# Reading a Nanobody Interface on a Lytic Transglycosylase

Trp176 is the only tryptophan in the patch studied here, a broad aromatic surface on a helix of the target. The target is a peptidoglycan lytic exotransglycosylase from Enterobacterales, an enzyme family that cleaves the glycan strands of the bacterial cell wall; the sequence shown may be one domain of it. Around Trp176 lie Ala173, Asp172 and His177, with Tyr181 further along. A second helical stretch supplies Gln161, Ser164, Ile165, Asn167 and Thr168, and the loop residues Leu169 and Ser170 complete the patch. Arg179 and Lys180 add positive charge nearby.

Target sequence: MKFSLSQWSRLGMLCAMLVLAGCAGKKQRVSYDPHAYDEAIEDAADEYDIDARLITAMIKVESGFNPSAVSQSNAIGLMQLKADTAGCDAYRYKGKRGCPDEDDLLDPDTNIDLGAAYLAVLQKQQLKGIDDPVTLRYATIIAYVNGTGALLRTFSSNRQQAISIINTLSPDAFNWHVRKYHPAPQAPRHLMKVETAYEQL

The binder is a nanobody, numbered sequentially along the chain rather than by an antibody scheme.

Starting nanobody: QVQLQESGGGLVQAGGSLRLSCKASGITVRSALITWYRQAPGKERELVALISEQDKTATVDSVKGRFTISRDNVQNTVYLEMNNLKPEDTAVYYCNAAVLKLDKDYWGQGTQVTVSS

Predicted structure:
Amino acid sequence: MKFSLSQWSRLGMLCAMLVLAGCAGKKQRVSYDPHAYDEAIEDAADEYDIDARLITAMIKVESGFNPSAVSQSNAIGLMQLKADTAGCDAYRYKGKRGCPDEDDLLDPDTNIDLGAAYLAVLQKQQLKGIDDPVTLRYATIIAYVNGTGALLRTFSSNRQQAISIINTLSPDAFNWHVRKYHPAPQAPRHLMKVETAYEQL
Amino acid sequence: QVQLQESGGGLVQAGGSLRLSCKASGITVRSALITWYRQAPGKERELVALISEQDKTATVDSVKGRFTISRDNVQNTVYLEMNNLKPEDTAVYYCNAAVLKLDKDYWGQGTQVTVSS
Repeated sequence: MKFSLSQWSRLGMLCAMLVLAGCAGKKQRVSYDPHAYDEAIEDAADEYDIDARLITAMIKVESGFNPSAVSQSNAIGLMQLKADTAGCDAYRYKGKRGCPDEDDLLDPDTNIDLGAAYLAVLQKQQLKGIDDPVTLRYATIIAYVNGTGALLRTFSSNRQQAISIINTLSPDAFNWHVRKYHPAPQAPRHLMKVETAYEQL
Repeated sequence: QVQLQESGGGLVQAGGSLRLSCKASGITVRSALITWYRQAPGKERELVALISEQDKTATVDSVKGRFTISRDNVQNTVYLEMNNLKPEDTAVYYCNAAVLKLDKDYWGQGTQVTVSS
């Protein structure tokens, strides 16, 4: 007698019907259009001189184009930014004080702008001097998920020396090194996911 | 079986020179990423020099201008020329060969370098 029509089937059916017809359809998404943000991506790419295809690949891997995505570690929105780390760095790069509010990161245009600014922090400041554009893209993706310091320390405790070593490697040799020596195994896995998305675009 | 055999280590006075060899069998050095590492007592293994599969070379700053890495594809051997040696260069030196297409790397057993003051 687990499914009496008088009590449990009414509540169960209402919840299931609401979940199937209303709640599931109202879970803040119907379908995530991968082209919904093309203009914001191109604008941010132009402003910060960042590869638009990389921004798109990052969004696909980080959120699946869900502007409302929030991780358990409080990474927020399309590019999964943390307000108090990457957000602060992005603000400083833009000449702003402080850090963004978490609610600001739910706005698609703001999230993409700050995410692209953070990619510029990585490429133009922290990883400055990497000559090969493919290697720079790989290093940027690794640094995005696990920080520049952890990446560079796999090559040398001296940052300039680490960059010099990186510049002797082909992109394939760089990828091999990161898979072998990066202390966080999720970092090379993330690189593979982003590069797969990048190649398909 | 792939084997890397390091040789050419030994005892040398500061300011002296040594040439380390890493002879490979079972793979060719031509298409491998070859890295020399060293490990001093009580320290972690550290990269010293590399030669990429595209013949680009790098050395760490502490040995730059003193150490030169090269590859002889006919002898299937990689060399580390070490000049103006210092006591802080004292370590066991290891050769590593990474064959990227096979997703594998191989280690030699090491050769001791001791630089006396």

At the start, the binder's Leu33 (CDR1) and Leu50 (CDR2) rest against Leu169. In CDR2, Ser52 hydrogen-bonds to the backbone of Thr168 and Glu53 to Ser170. In CDR3, Leu100 lies against Asp172, Ala173 and Trp176, while Asp103 and Asp105 form salt bridges with Arg179 and Lys180.

Structures and binding outcomes alike are computed here, not measured. Each variant is compared with the current lead, which at first is the starting nanobody.

## Ser52Thr + Glu53Leu

Both mutations fall in CDR2, replacing the side chains that hydrogen-bond to the Thr168 backbone and to Ser170. Does the Ser52Thr + Glu53Leu variant bind the target less well than the current lead?

Prediction: Yes, far less well. The lead stays as it is. The model settles on no dependable placement for either new residue, so there are no new contacts to read. One likely factor is that leucine, being nonpolar, cannot replace glutamate's hydrogen bond to Ser170.

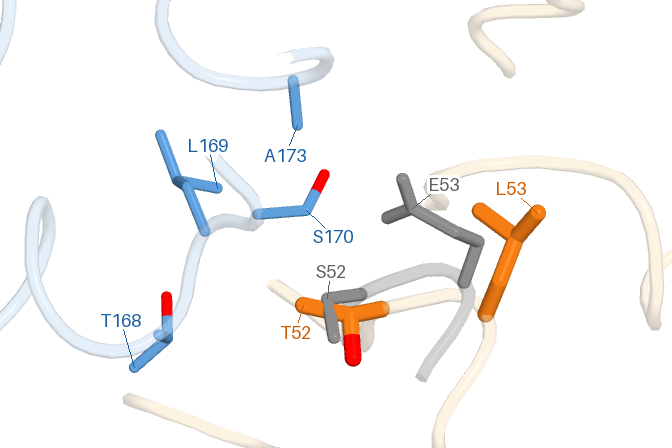
Binder mutations Ser52Thr and Glu53Leu laid onto the earlier design's pose, near target residues Thr168, Leu169, Ser170 and Ala173; old side chains are gray, new ones orange and target residues blue. Each close-up shows one of several predicted models, with close polar atoms joined by dashes; a bond that most other predictions lack is treated as absent in the text.

## Leu50His + Thr57Glu

Leu50 touches the target's Leu169; Thr57, also in CDR2, makes only slight contact with Thr168. Leu50His + Thr57Glu: keep or toss, binding-wise?

Prediction: Either; binding is about the same, and the lead is not replaced. His50 now hydrogen-bonds to Thr168 and rests against it, while Glu57 adds nothing notable. Elsewhere, Asp105 loses its salt bridge with Lys180. The polar contact gained and the charged one lost may roughly offset each other.

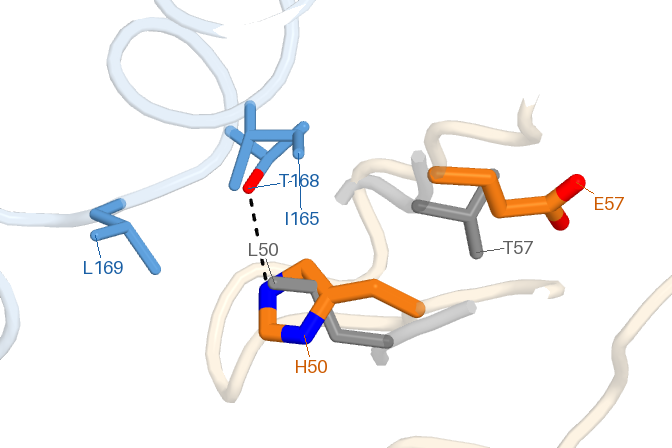
Binder mutations Leu50His and Thr57Glu beside target residues Ile165, Thr168 and Leu169.

## Ser52Leu + Asp103Pro

Ser52 hydrogen-bonds to the Thr168 backbone, and Asp103, in CDR3, forms a salt bridge with the target's Arg179. Summarise the binding consequence of the Ser52Leu + Asp103Pro variant.

Prediction: Greatly reduced binding; the lead stands. Neither new residue has a trustworthy modelled position. Leucine has no hydroxyl to hydrogen-bond and proline has no charge to pair with arginine, so both original interactions are probably forfeited. The pair cannot show which loss matters more.

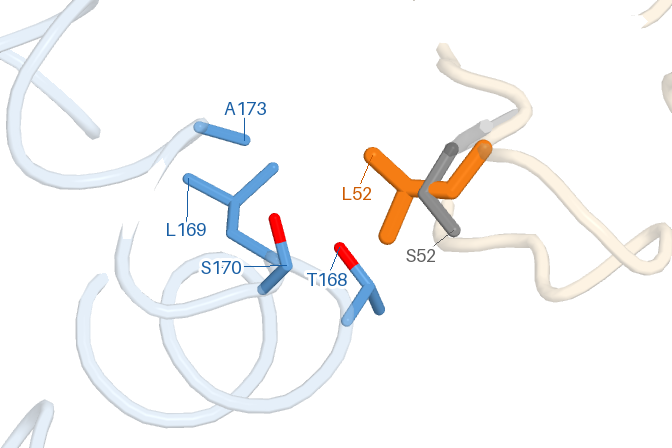
Binder mutation Ser52Leu laid onto the earlier design's pose, with target residues Thr168, Leu169, Ser170 and Ala173.

## Glu53Asp + Asp105Glu

These mutations swap one acid for another in both directions. Glu53 hydrogen-bonds to Ser170; Asp105, in CDR3, touches Trp176 and pairs with Lys180. When comparing with the current lead, could you tell me if the Glu53Asp + Asp105Glu version has improved binding?

Prediction: Yes, binding has improved, and both mutations carry forward. Asp53 hydrogen-bonds to the backbone of Ser170 as well as to Ser170 itself. Glu105 stays against Trp176 but trades the Lys180 salt bridge for a hydrogen bond to Tyr181. Nearby, Gln54 picks up a hydrogen bond to the Thr168 backbone. The shorter acid at 53 may suit Ser170 better, though the two changes are not separated.

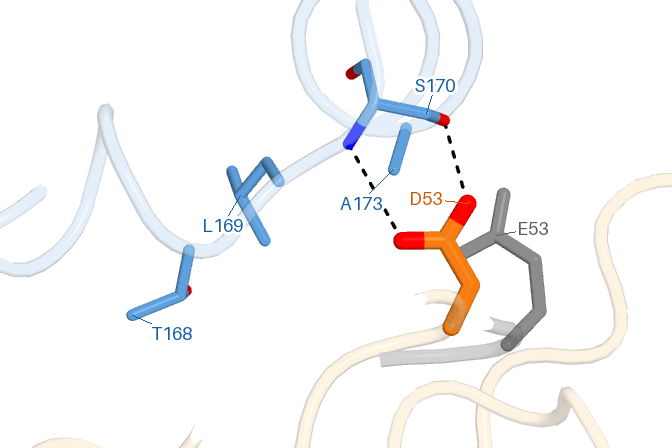
Binder mutation Glu53Asp near target residues Thr168, Leu169, Ser170 and Ala173.

## Ser52Met + Leu100Lys

In the new lead, Ser52 still hydrogen-bonds to the Thr168 backbone and touches Thr168 and Leu169. Leu100 lies against Asp172, Ala173 and Trp176. I'm planning to introduce Ser52Met + Leu100Lys. What happens to binding?

Prediction: Binding decreases sharply, so the lead is kept. The model gives no reliable position for either replacement. Lysine places a positive charge where a nonpolar side chain met Ala173 and Trp176, a plausible source of trouble, but methionine's lack of a hydroxyl may contribute too.

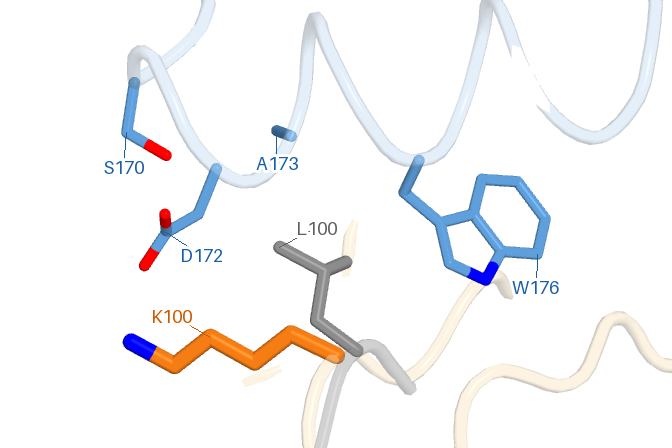
Binder mutation Leu100Lys laid onto the earlier design's pose, with target residues Ser170, Asp172, Ala173 and Trp176.

## Leu50Asp + Asp53Met

Leu50 now touches Ile165 and Thr168, while Asp53 holds Ser170 through its hydrogen bonds. Does the Leu50Asp + Asp53Met variant bind the target less well than the current lead?

Prediction: Yes, far less well; neither mutation is retained. The binder adopts a different pose, in which Asp50 hydrogen-bonds to Ser170 and its backbone, and Met53 reaches Asp172 only through its own backbone. The acid has in effect moved from 53 to 50. That leaves a charge where a nonpolar side chain had met Ile165, which may be part of the cost.

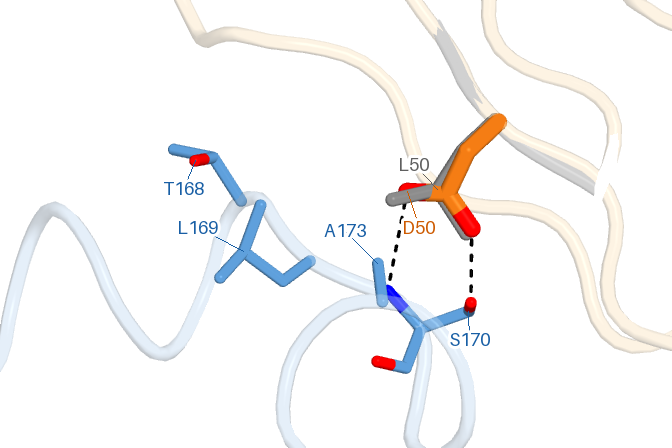
Binder mutation Leu50Asp in the new pose, with the old binder laid onto it, near target residues Thr168, Leu169, Ser170 and Ala173.

## Asn96Trp + Leu100Tyr

Both positions are in CDR3. Asn96 has no lasting contact with the target; Leu100 touches Asp172, Ala173 and Trp176. Asn96Trp + Leu100Tyr: keep or toss, binding-wise?

Prediction: Either; binding is about the same, and the lead remains. Trp96 now meets the target's Trp176, and Tyr100 keeps leucine's neighbours while adding a hydrogen bond to Ser170. Yet Asp53 loses its hydrogen bonds to Ser170. The added aromatic and polar contacts may be compensating for that loss.

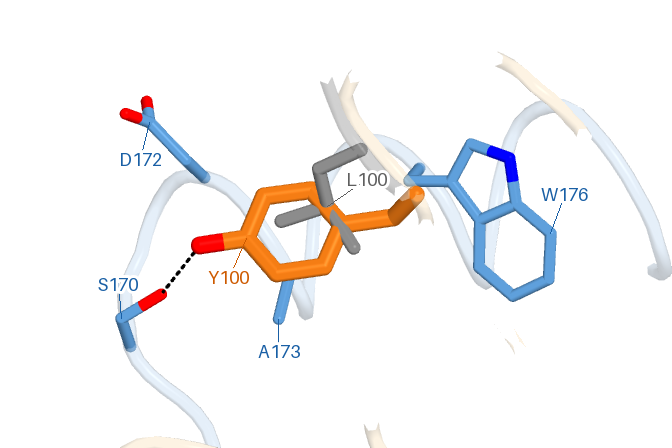
Binder mutation Leu100Tyr beside target residues Ser170, Asp172, Ala173 and Trp176.

## Asp53Asn + Thr59Met

Asp53 hydrogen-bonds to Ser170 and its backbone. Thr59, at the far end of CDR2, only grazes Gln161. Summarise the binding consequence of the Asp53Asn + Thr59Met variant.

Prediction: Greatly reduced binding; the lead is unchanged. Asn53 keeps no steady contact, and Met59 hydrogen-bonds to Gln161 through its backbone. Gln54 also loses its hydrogen bonds to the backbones of Thr168 and Leu169. Asparagine is close to aspartate in size but uncharged, so the negative charge may matter at 53, with Met59 as a possible accomplice.

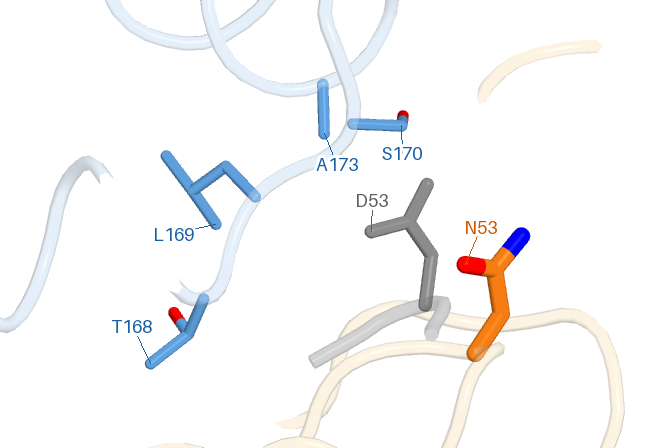
Binder mutation Asp53Asn near target residues Thr168, Leu169, Ser170 and Ala173.

## Asp53Glu + Asp103Val

Asp53 holds Ser170 and its backbone. Asp103 hydrogen-bonds to Trp176 and forms salt bridges with Arg179 and Lys180. When comparing with the current lead, could you tell me if the Asp53Glu + Asp103Val version has improved binding?

Prediction: No, binding has declined greatly, and neither change is adopted. Glu53 keeps a hydrogen bond to Ser170 but not the one to its backbone. Val103 still touches Trp176 and Arg179, but it has no charge to pair with Arg179 or Lys180, which probably accounts for some of the loss.

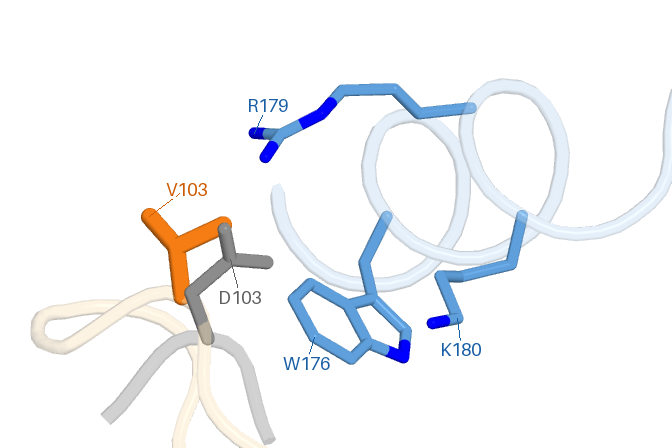
Binder mutation Asp103Val beside target residues Trp176, Arg179 and Lys180.

## Leu33Pro + Leu50Ile

Leu33, in CDR1, rests against Leu169; Leu50 touches Ile165 and Thr168. I'm planning to introduce Leu33Pro + Leu50Ile. What happens to binding?

Prediction: Binding stays about where it is, and the lead is retained. Both new contacts are thinner: Pro33 only brushes Ala173, and Ile50 only brushes Thr168 and Leu169. The contacts do not explain why this costs so little.

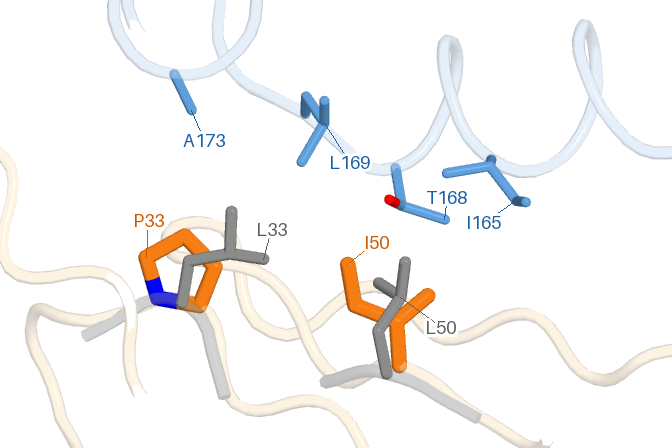
Binder mutations Leu33Pro and Leu50Ile near target residues Ile165, Thr168, Leu169 and Ala173.

## Ser52Leu + Leu100Lys

Ser52 hydrogen-bonds to the Thr168 backbone, and Leu100 meets Asp172, Ala173 and Trp176. Does the Ser52Leu + Leu100Lys variant bind the target less well than the current lead?

Prediction: Yes, far less well, and the lead holds. Once more there is no believable placement for the new side chains. The polarity is inverted at both sites, nonpolar for polar at 52 and charged for nonpolar at 100, which likely suits neither neighbourhood.

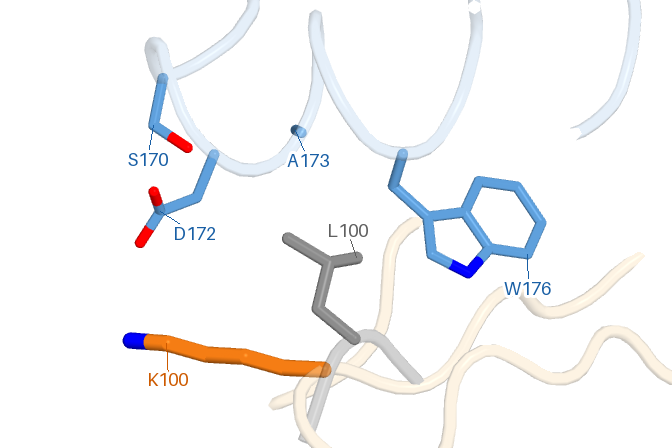
Binder mutation Leu100Lys laid onto the earlier design's pose, with target residues Ser170, Asp172, Ala173 and Trp176.

## Asp53Glu + Asp103Glu

Asp53 hydrogen-bonds to Ser170 and its backbone; Asp103 engages Trp176, Arg179 and Lys180. Both become the longer acid. Asp53Glu + Asp103Glu: keep or toss, binding-wise?

Prediction: Toss; binding worsens greatly. Glu53 retains only the hydrogen bond to Ser170 itself, and Glu103 only the salt bridge with Arg179. Gln54 also drops its hydrogen bond to the Thr168 backbone. Since the charge is conserved at both sites, the extra length is the likelier problem, at one position or both.

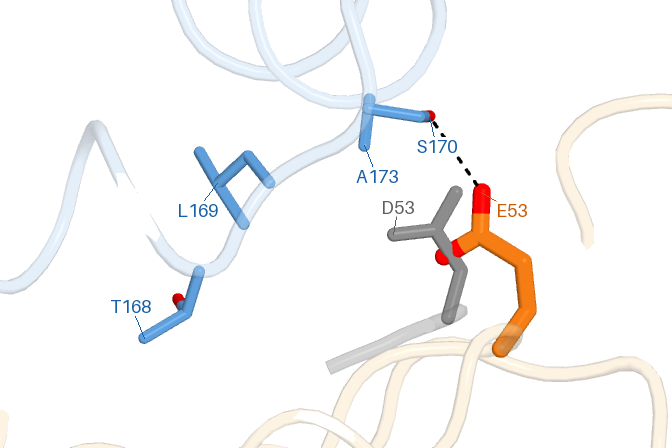
Binder mutation Asp53Glu near target residues Thr168, Leu169, Ser170 and Ala173.

## Asp53Arg + Leu100Val

Asp53 holds Ser170, and Leu100 touches Asp172, Ala173 and Trp176. Summarise the binding consequence of the Asp53Arg + Leu100Val variant.

Prediction: Greatly reduced binding; the lead stays put. Val100 touches the same three target residues as leucine did, whereas Arg53 finds no steady partner and Gln54 loses its backbone hydrogen bonds. The reversed charge and greater bulk at 53 look the likelier cause, although valine's smaller size is not ruled out.

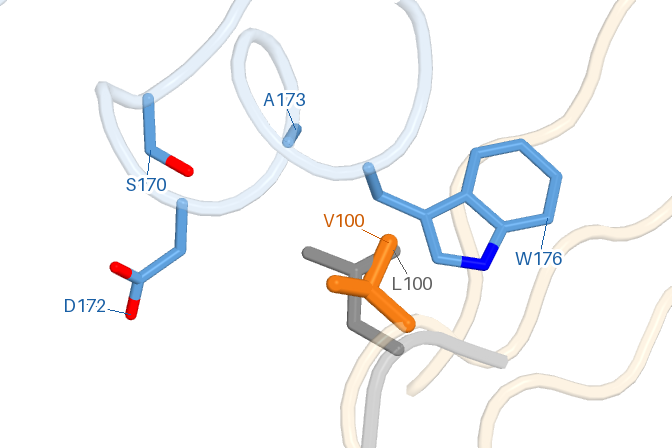
Binder mutation Leu100Val beside target residues Ser170, Asp172, Ala173 and Trp176.

## Leu33Trp + Gln54Thr

Leu33 touches only Leu169. Gln54, in CDR2, hydrogen-bonds to the backbones of Thr168 and Leu169 and rests against Leu169 and Ser170. When comparing with the current lead, could you tell me if the Leu33Trp + Gln54Thr version has improved binding?

Prediction: Yes, binding has improved, and both mutations join the lead. Trp33 spans Leu169, Trp176 and His177. Thr54 keeps the hydrogen bond to the Thr168 backbone and its contacts with Leu169 and Ser170, but gives up the one to the Leu169 backbone. The large aromatic side chain at 33 probably helps by covering more of the target, though threonine's share is unknown.

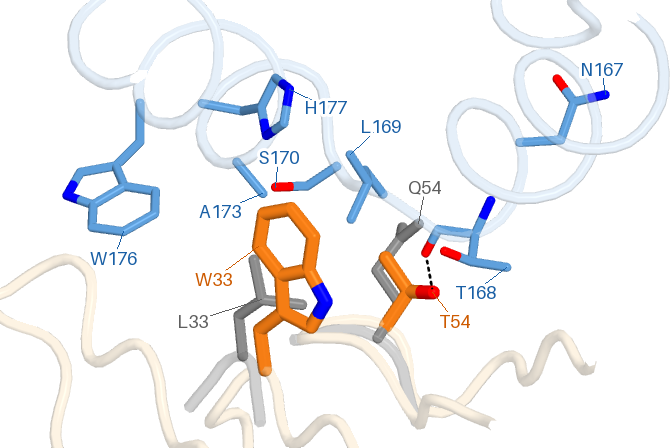
Binder mutations Leu33Trp and Gln54Thr among target residues Asn167, Thr168, Leu169, Ser170, Ala173, Trp176 and His177.

## Ala58Leu + Leu100Ile

Ala58, late in CDR2, makes only faint contact with Gln161, Ser164, Ile165 and Thr168. Leu100 meets Asp172, Ala173 and Trp176. I'm planning to introduce Ala58Leu + Leu100Ile. What happens to binding?

Prediction: Binding increases, and both mutations are carried forward. Leu58 now sits firmly against Ser164 and Ile165, Ile100 keeps all of leucine's neighbours, and Lys56 gains a hydrogen bond to the Asn167 backbone. Leucine's larger nonpolar surface beside Ile165 is a reasonable explanation, but the pair is not dissected.

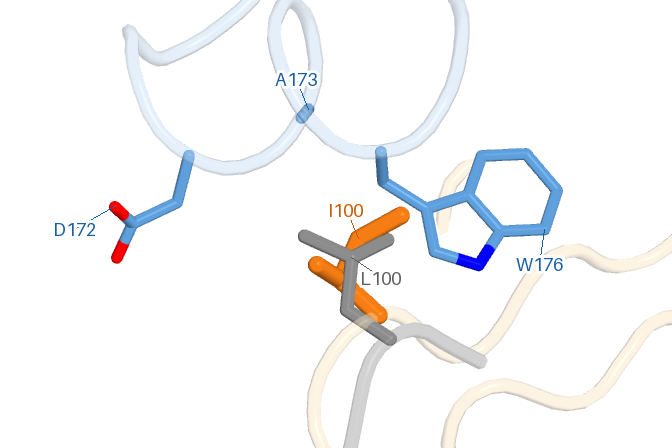
Binder mutation Leu100Ile beside target residues Asp172, Ala173 and Trp176.

## Leu50Ala + Asp53Asn

Leu50 touches Ile165 and Thr168; Asp53 hydrogen-bonds to Ser170 and its backbone. Does the Leu50Ala + Asp53Asn variant bind the target less well than the current lead?

Prediction: Yes, far less well, so the lead is kept. The model offers no secure position for either residue. Alanine is smaller and asparagine uncharged, so lost nonpolar contact and lost charge are both candidates.

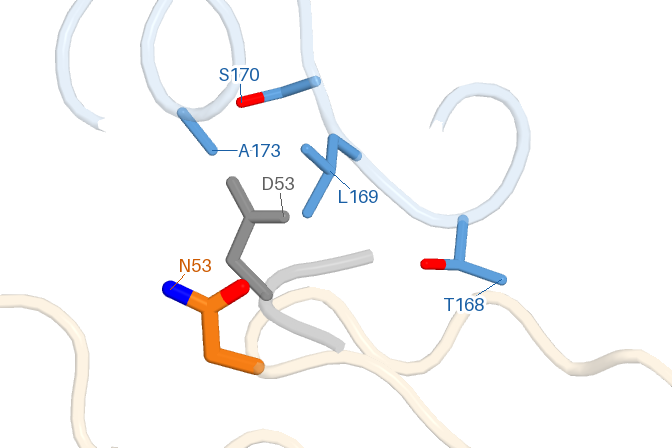
Binder mutation Asp53Asn near target residues Thr168, Leu169, Ser170 and Ala173.

## Trp33Ile + Leu58Arg

Trp33 covers Leu169, Trp176 and His177, and Leu58 rests on Ser164 and Ile165. Trp33Ile + Leu58Arg: keep or toss, binding-wise?

Prediction: Toss; binding worsens greatly. Ile33 merely skims Leu169 and Ala173. Arg58 hydrogen-bonds to Ser164 but leaves Ile165, and Lys56 and Glu105 lose their contacts with the Asn167 backbone and Trp176. Isoleucine is smaller than tryptophan and not aromatic, which fits the shrunken contact at 33.

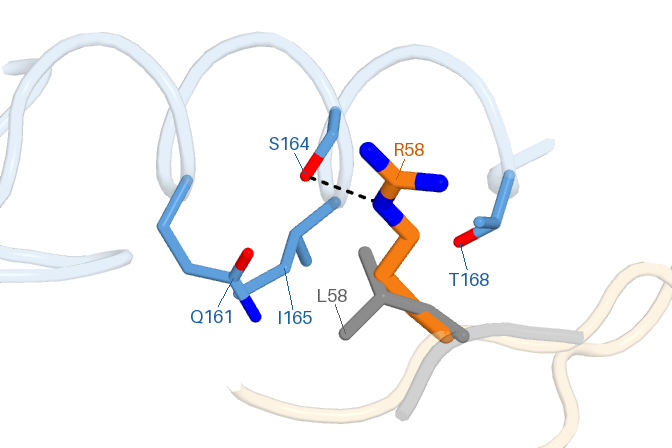
Binder mutation Leu58Arg near target residues Gln161, Ser164, Ile165 and Thr168.

## Thr54Asn + Lys56Tyr

Thr54 hydrogen-bonds to the Thr168 backbone and touches Leu169 and Ser170. Lys56 hydrogen-bonds to the Asn167 backbone and rests on Thr168. Summarise the binding consequence of the Thr54Asn + Lys56Tyr variant.

Prediction: Greatly reduced binding; the lead is untouched. No dependable pose emerges, so the contacts cannot explain the drop. Tyrosine's bulk in place of a flexible lysine is one possibility.

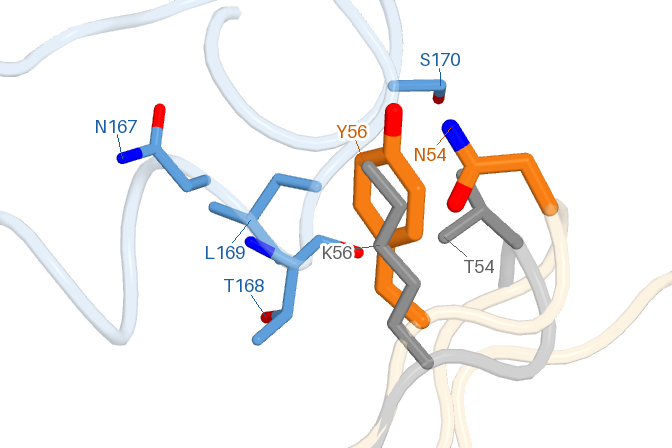
Binder mutations Thr54Asn and Lys56Tyr near target residues Asn167, Thr168, Leu169 and Ser170.

## The overall best design

The best design is the lead that emerged from Ala58Leu + Leu100Ile. Relative to the start it carries Leu33Trp, Glu53Asp, Gln54Thr, Ala58Leu, Leu100Ile and Asp105Glu, and it is predicted to bind far better.

Final nanobody: QVQLQESGGGLVQAGGSLRLSCKASGITVRSAWITWYRQAPGKERELVALISDTDKTLTVDSVKGRFTISRDNVQNTVYLEMNNLKPEDTAVYYCNAAVIKLDKEYWGQGTQVTVSS

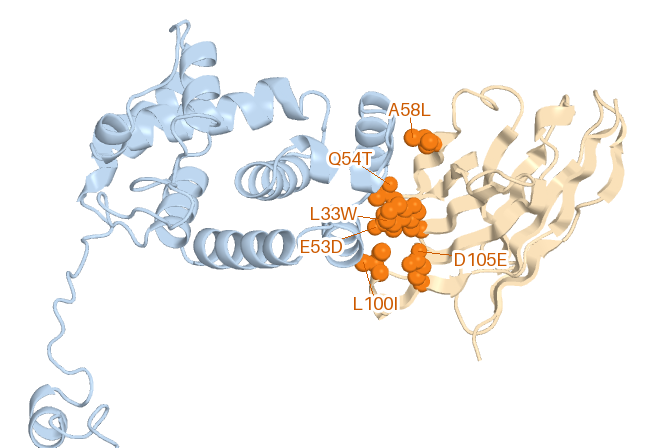
The whole final complex, with the target pale blue, the binder pale orange and the side chains that differ from the start shown as orange spheres.

## What this target wants from a binder

The predictions favor a broad aromatic side chain at 33, where tryptophan covers Leu169, Trp176 and His177. They also favor a nonpolar residue at 100 against Ala173 and Trp176: isoleucine sits in the best design, tyrosine is tolerated alongside Asn96Trp, and both lysine variants fare badly. At 58, leucine suits Ile165 better than arginine appears to.

CDR2 supplies the polar grip. Serine at 52 is worth keeping, since every variant that replaces it is predicted to be far worse, though always with a second mutation present. Aspartate at 53 looks best for Ser170: asparagine, glutamate, methionine and arginine all accompany large predicted losses from the leads that carry it. Still, the Asn96Trp + Leu100Tyr variant loses those hydrogen bonds without a predicted penalty, so they may be replaceable. Threonine at 54 and lysine at 56 reach the backbones of Thr168 and Asn167, and are best left alone together.

Position 50 is more forgiving. Histidine and isoleucine are roughly neutral, while aspartate and alanine appear only in much weaker variants. At 103, aspartate is the safe choice beside Trp176 and the positive Arg179 and Lys180; proline, valine and glutamate all coincide with large losses. At 105, glutamate touches Trp176 and hydrogen-bonds to Tyr181.

The patterns to avoid are a positive charge at 53, 58 or 100, a nonpolar side chain at 52, and the loss of the acid at 53 or 103. Because the mutations came in pairs, each of these is a lean in the predictions rather than an isolated effect.